The starting design was an antibody Fv, with heavy (HC) and light (LC) chains, seated against a phage integrase family protein from Burkholderia. All structures and binding outcomes here came from computation, not experiment.

Target sequence: MEASLVEAPRLEHTLEGWFDARLVERLAAAGVATFAQLLALMRARRQRWYNAVPRLGKIGAQRLTDFIAQHPDTLGYL

Starting design: VH: EVQLQQSGPELVQPGASVKISCKTSGYTDDDYIMHWVKQSHGKSLEWIGGIDVDDGDTSYKQSFKDKATLTVDKSSSTAYMELNSLTSEDSAVYYCATSFFAYWGQGTLVTVSA VL: DILLTQSPAILSVSPGERVSFSCRASQSVLLFFHWFQQRINGSPRLLIEYATTLLSGIPSRFSGSGSGTDFTLTINSVESEDIADYYCQQIFQDPLTFGSGTKLEIK

Structure prediction before any mutation:
């Protein structure tokens, strides 16, 4: 049985529900609430964008980057 | 207790190089960026660059790309900044600081004599 | 580069007064914005992270407000130990940048 209830992430979607709540809270505290804002941060800093977000290390950052890379049709490319 | 201990003050001649150290203790995160900041006489703070202490990857402000070289010795938890071809404009206090700028070294005064 | 413009350059107030420091960014930095205190002969000390979040150990008389481009640091009731220079910083875009500072003087 396929999970047909899962929708694709879009730029206007909030990060809530896509990632664990503590990560979402850390990003939101810095003003990053949506995929569009997350991508804006990643593009503004390029390398080491995650060092701007408290307690976000390389492994967590790679998870976010990998997730975005899985959805190029709706989130685009970095 | 997190502590960033920098090497002592340097008095150098124009054209020389200097290497400043920043030793970290008490920091439990092993995946962080060490930033370097210049504070010129007259109070300006200027970001020089940062180095990933795990893999040594670096990022520099464009104006410092040919002036500063950041390195790290992971085994001693010590980051380094080398400044080359010194001029009087390089006379400043230089700080190291952690990823979130919550912890700063005490500063290293570099004075380039005429 | 994102320019941070601090105003005024000098604030001179009496003990117990409320004081506010202004910092404006040349483009939005969301909440990727910090305030620092630097006492004479000291290193910068982080007071407020992400525009509004007070660091542990910082007195509650300090607060931060704003987002995007306009940011304010406020000291509710100034004490003599607050004599220092105050700097703003953005960490949204490389190169990371600081404001030129505001000097607080106590009469």
């Amino acid at each position: 049985m396929e999970a047909s209830l899962v929708e694709a992430p879009r730029l206007e979607h909030t990060l809530e529900g896509w990632f664990d709540a503590r990560l979402v809270e850390r990003l939101a505290a810095a003003g990053v609430a949506t995929f569009a804002q997350l991508l804006a941060l990643m593009r503004a800093r390029r390398q080491r964008w995650y060092n701007a977000v408290p307690r976000l290390g390389k492994i967590g950052a790679q998870r976010l980057t990998d997730f975005i890379a899985q959805h190029p049709d709706t989130l685009g490319y970095l | 207790e997190v502590q960033l201990q920098q090497s002592g003050p340097e008095l150098v001649q124009p054209g020389a190089s200097v290497k400043i150290s920043c030793k970290t203790s008490g920091y439990t995160d092993d995946d962080y960026i060490m930033h370097w900041v210049k504070q010129s006489h007259g109070k300006s703070l200027e970001w020089i660059g940062g180095i990933d202490v795990d893999d040594g990857d670096t990022s520099y402000k464009q104006s410092f790309k040919d002036k500063a070289t950041l390195t790290v010795d992971k085994s001693s938890s010590t980051a380094y900044m080398e400044l080359n071809s010194l001029t009087s404009e390089d006379s400043a206090v230089y700080y190291c600081a952690t990823s979130f700028f919550a912890y700063w070294g005490q500063g290293t005064l570099v004075t380039v004599s005429a | 580069d994102i320019l941070l413009t601090q105003s005024p350059a000098i604030l001179s107030v009496s003990p117990g007064e409320r004081v506010s420091f202004s910092c404006r960014a040349s483009q939005s930095v969301l909440l990727f914005f910090h305030w620092f205190q630097q006492r004479i002969n000291g290193s910068p000390r982080l007071l407020i992270e992400y525009a509004t979040t007070l660091l542990s150990g910082i007195p509650s008389r300090f607060s931060g407000s704003g987002s995007g481009t306009d940011f304010t640091l406020t000291i509710n009731s100034v004490e003599s130990e607050d004599i220092a220079d105050y700097y703003c910083q953005q960490i949204f875009q490389d190169p990371l940048t600081f404001g030129s500072g505001t000097k607080l003087e106590i009469k």

With each chain numbered sequentially, LC F32, Y50 and F92 covered a largely nonpolar target surface that included A30, L41, A44 and A52. HC F100 lay against target V53 and P54, while aspartates in CDR-H2 paired with target R48 and K58.

The first variant changed D to W at position 94 of the LC, and predicted affinity rose. The aspartate, in CDR-L3, had formed a salt bridge with target R45. Tryptophan instead packed against that arginine and hydrogen-bonded to the backbone of Q47, suggesting that a broad ring served better here than a charge. This variant became the parent.

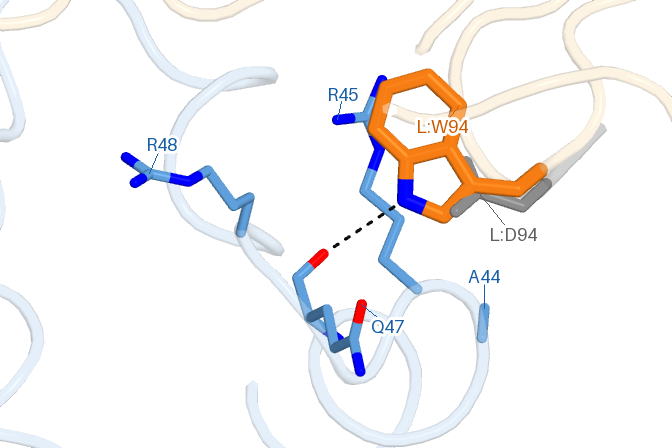
LC D to W at position 94 near target R45 and Q47, with the old side chain gray, the new one orange and the target blue. The close-ups each come from a single predicted structure, whose polar contacts are dashed; some don't hold up in repeat predictions, and the text doesn't count them.

Changing I to K at LC position 91 was predicted to weaken binding. The backbone hydrogen bond to target R45 survived, so the contacts offered no clear cause, though a positive charge near that arginine may have been unwelcome. Isoleucine stayed.

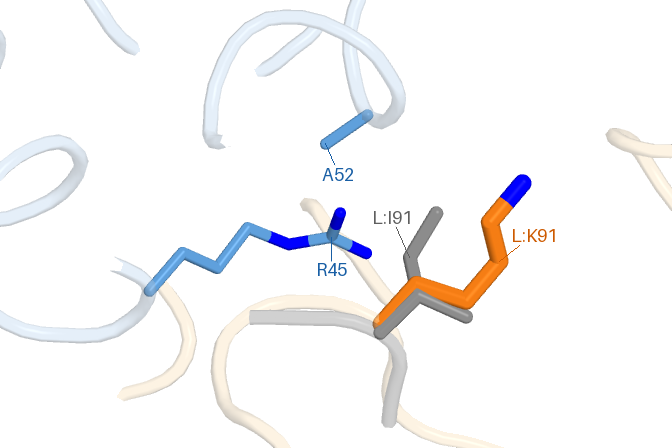
LC I to K at position 91, with target R45 and A52.

With L to D at LC position 30, the modelled interface deteriorated sharply. This CDR-L1 leucine had rested against target Q37, and the aspartate variant could not be placed reliably on the target. The parent was kept.

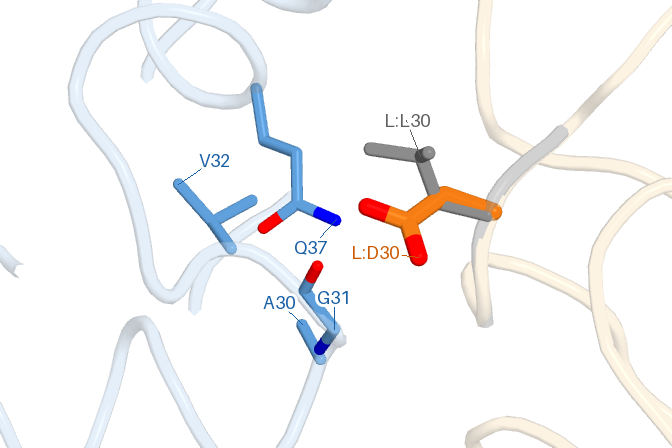
LC L to D at position 30, overlaid on the parent's pose near target G31 and Q37.

Together, D to T at HC position 55 and Q to R at LC position 93 were computed to be unfavorable. Threonine gave up the salt bridges to target R48 and K58, while arginine lay against A44 as glutamine had. LC W94 also lost its bond to Q47. The missing charge pairs were a plausible cause, but the edits were not separated, and both were dropped.

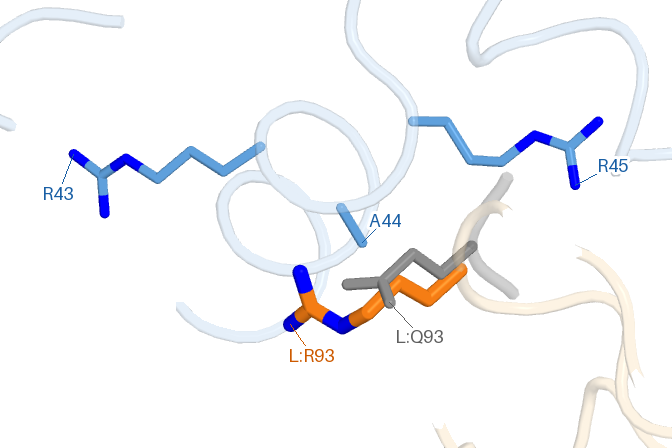
LC Q to R at position 93, beside target R43, A44 and R45.

Predicted affinity hardly moved with D to N at HC position 31. The CDR-H1 aspartate had only grazed target G57 and K58. Asparagine hydrogen-bonded to the backbone of L56, and HC D57 gained a bond to Q47, yet these brought no evident advantage, and the parent remained.

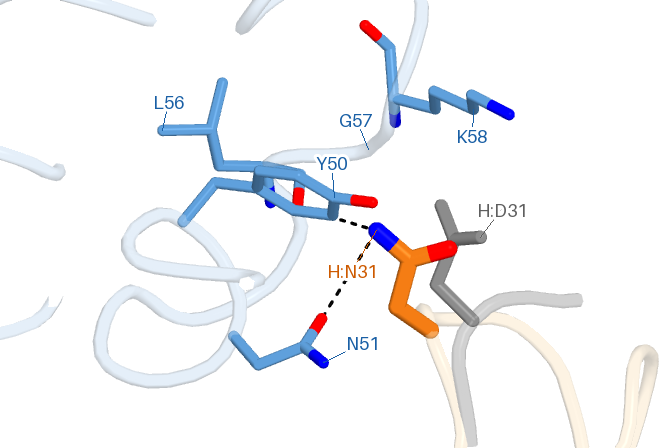
HC D to N at position 31, near target L56, G57 and K58.

The next variant combined D to E at HC position 57 with L to K at LC position 31, and the modelled interface improved. Glutamate preserved the salt bridge to target R48. Lysine kept the packing on A30 and G31 and the main-chain hydrogen bond to A30, which needs no particular side chain. Neighboring LC L30 gained contact with G31. Such similar contacts did not reveal which edit helped, and both were carried forward.

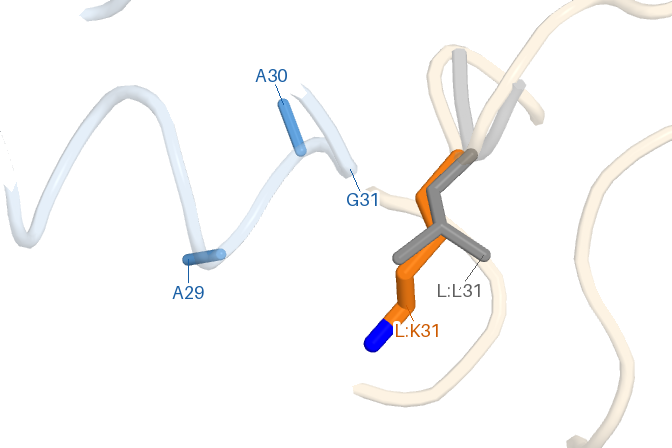
LC L to K at position 31, against target A29, A30 and G31.

F to S at HC position 100, paired with Y to R at LC position 50, was predicted to impair binding severely. The CDR-H3 phenylalanine had covered target N51 through P54, where the small serine made no lasting contact. Arginine, in CDR-L2, still touched A30 and P54 but lacked the tyrosine's hydrogen bond to the A52 backbone. Neither edit was retained.

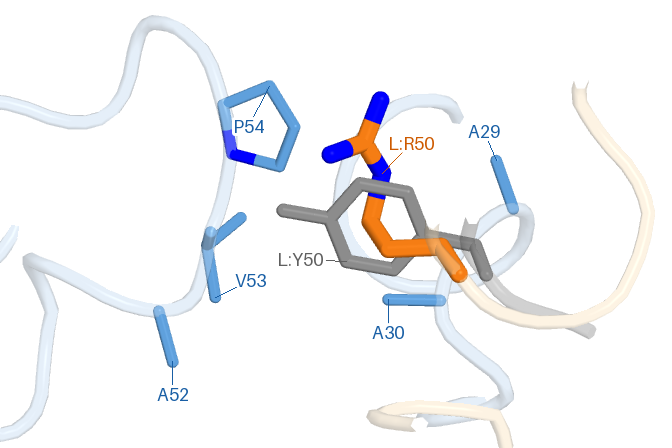
LC Y to R at position 50, with target A30, A52 and P54.

Predicted affinity fell steeply with L to R at LC position 30. Leucine had packed against target G31 and Q37, whereas arginine left the complex without a dependable pose. Since either charge had now fared badly, the site appeared to need a nonpolar residue, and leucine stayed.

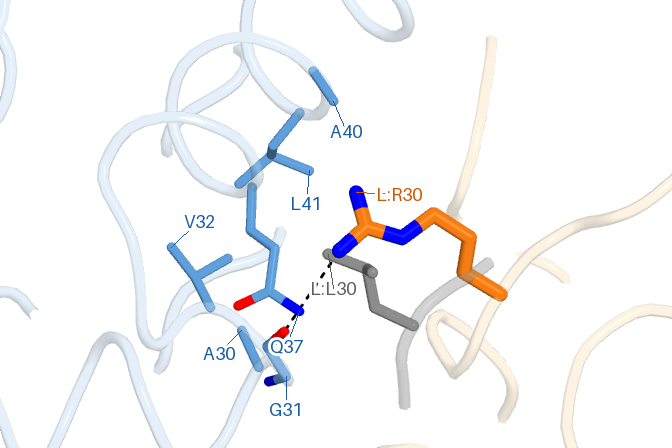
LC L to R at position 30, near target G31, Q37 and A40.

Two LC edits, Y to R at position 50 and F to L at position 92, were jointly computed to be strongly unfavorable. Arginine lost the tyrosine's contacts with target A52 and P54, keeping only A30. Leucine held L41 and A44 and made a backbone bond to R45, but no longer reached A40. LC L30 also slipped off G31, and the variant was discarded.

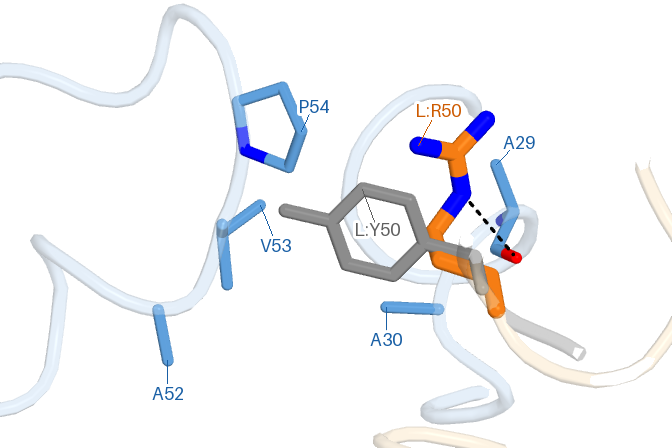
LC Y to R at position 50, facing target A30, A52, V53 and P54.

On its own, F to L at LC position 92 was predicted to weaken binding, and was also set aside. Target A40 was again uncovered, while LC L30 lost G31 and LC K31 lost its packing and bond to A30. The larger ring may therefore have helped seat CDR-L1 too. The loss was milder than for the preceding pair, implying that arginine at LC position 50 had carried its own cost.

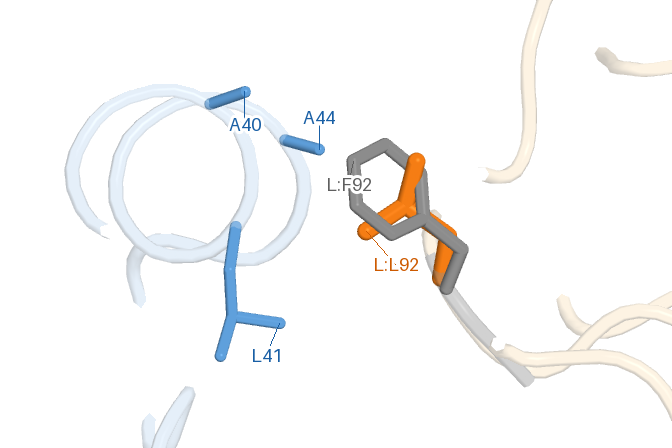
LC F to L at position 92, against target A40, L41 and A44.

The modelled interface deteriorated with L to F at LC position 30. Phenylalanine retained target G31 and Q37 and reached A40, and LC F92 gained a backbone bond to R45. These additions did not explain the decline, though the ring may have fitted less comfortably than leucine, which was kept.

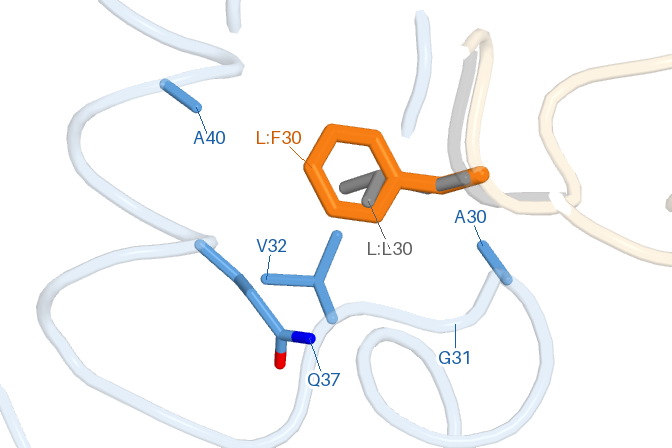
LC L to F at position 30, with target G31, Q37 and A40.

Combining F to I at LC position 32 with F to Q at LC position 92 made predicted affinity fall markedly. Isoleucine kept target A30, L41 and A52 but missed V32 and V53, and polar glutamine merely skimmed the helix around L41 and A44. Other contacts shifted, with HC F100 leaving V53 and HC T58 bonding to Q47. Thinner coverage of the nonpolar surface was the likely cause, and both phenylalanines remained.

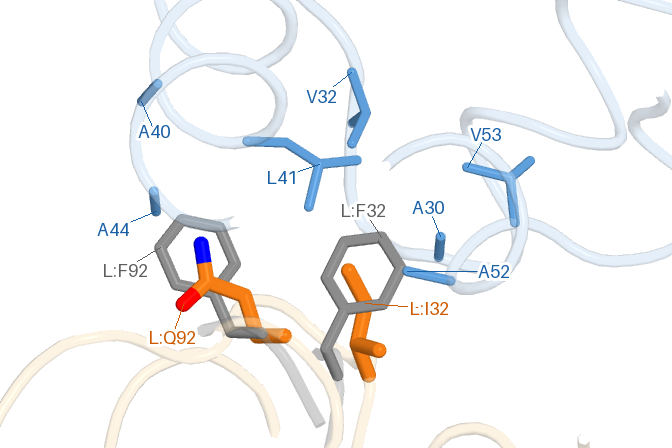
LC F to I at position 32 and F to Q at position 92, around target V32, L41, A44 and V53.

Two HC edits, D to Y at position 52 and F to H at position 100, were together predicted to strengthen binding. Tyrosine surrendered a salt bridge to target R48 but packed on both R48 and N51, while HC D54 took up pairing with the arginine. Histidine only brushed the stretch that phenylalanine had covered, HC I33 left N51, and LC W94 lost its bond to Q47. The tyrosine seemed the likelier source of the gain, although it was never tested alone. This variant became the parent.

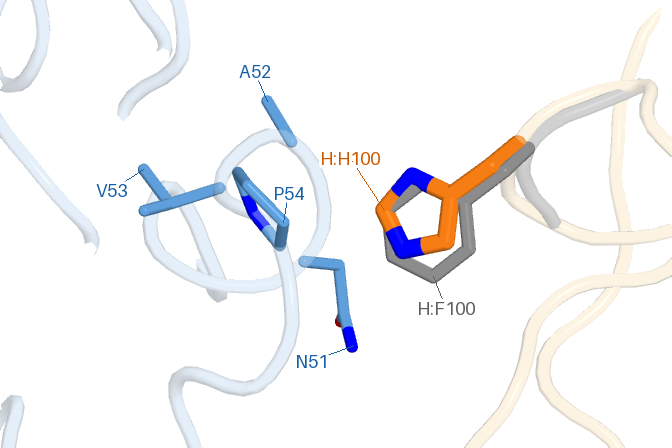
HC F to H at position 100, beside target N51, A52, V53 and P54.

H to N at HC position 100 left predicted affinity essentially unchanged. Histidine's faint contact with target N51 through P54 disappeared, and HC D31 picked up target Y50. Position 100 apparently contributed little in this parent, which was retained.

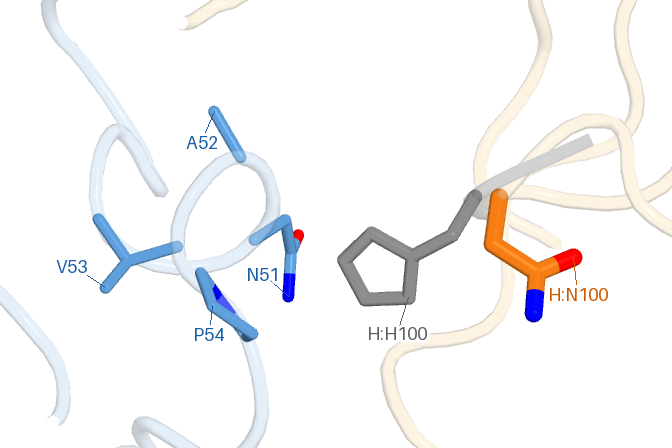
HC H to N at position 100, near target N51 through P54.

D to E at HC position 31 was computed to be about neutral. Aspartate had by now formed a salt bridge with target R48, whereas glutamate lightly touched N51 and K58. Nearby acidic residues may have made that bridge dispensable. The edit was not adopted.

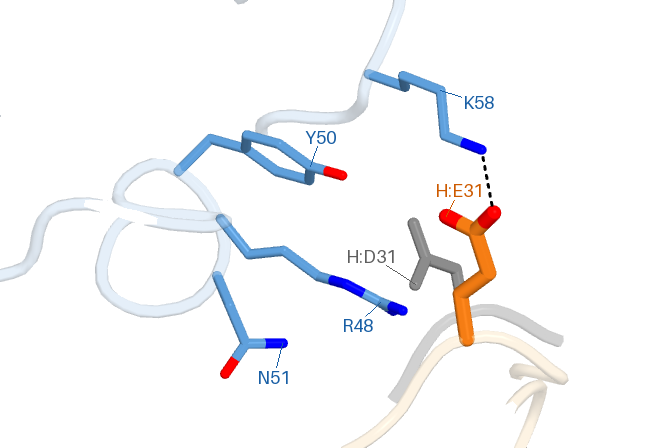
HC D to E at position 31, with target R48, N51 and K58.

The best design thus carried HC Y52, E57 and H100 with LC K31 and W94. Its interface was modelled with confidence, and its predicted affinity was far above that of the start.

Final design: VH: EVQLQQSGPELVQPGASVKISCKTSGYTDDDYIMHWVKQSHGKSLEWIGGIYVDDGETSYKQSFKDKATLTVDKSSSTAYMELNSLTSEDSAVYYCATSHFAYWGQGTLVTVSA VL: DILLTQSPAILSVSPGERVSFSCRASQSVLKFFHWFQQRINGSPRLLIEYATTLLSGIPSRFSGSGSGTDFTLTINSVESEDIADYYCQQIFQWPLTFGSGTKLEIK

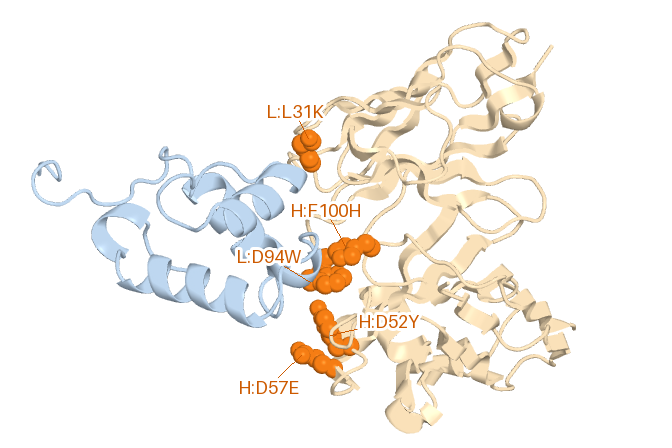
The final complex, with the target pale blue, the binder pale orange and the changed side chains as orange spheres.

Overall, the predictions favored an aromatic LC face on this target: F92 over A40, L41 and A44, Y50 at A30, A52 and P54, W94 against R45, and F32 between V32, L41 and V53, though F32 was only replaced within a pair. They preferred leucine at LC position 30, beside G31 and Q37. On the HC, they favored acidic residues at 54, 55 and 57 around target R48 and K58, with Y52 packing on R48 and N51, while positions 31 and 100 tolerated some polar substitutions. They argued against charge or a phenyl ring at LC position 30, positive charge at LC positions 50 and 91, and smaller side chains over the nonpolar surface around L41.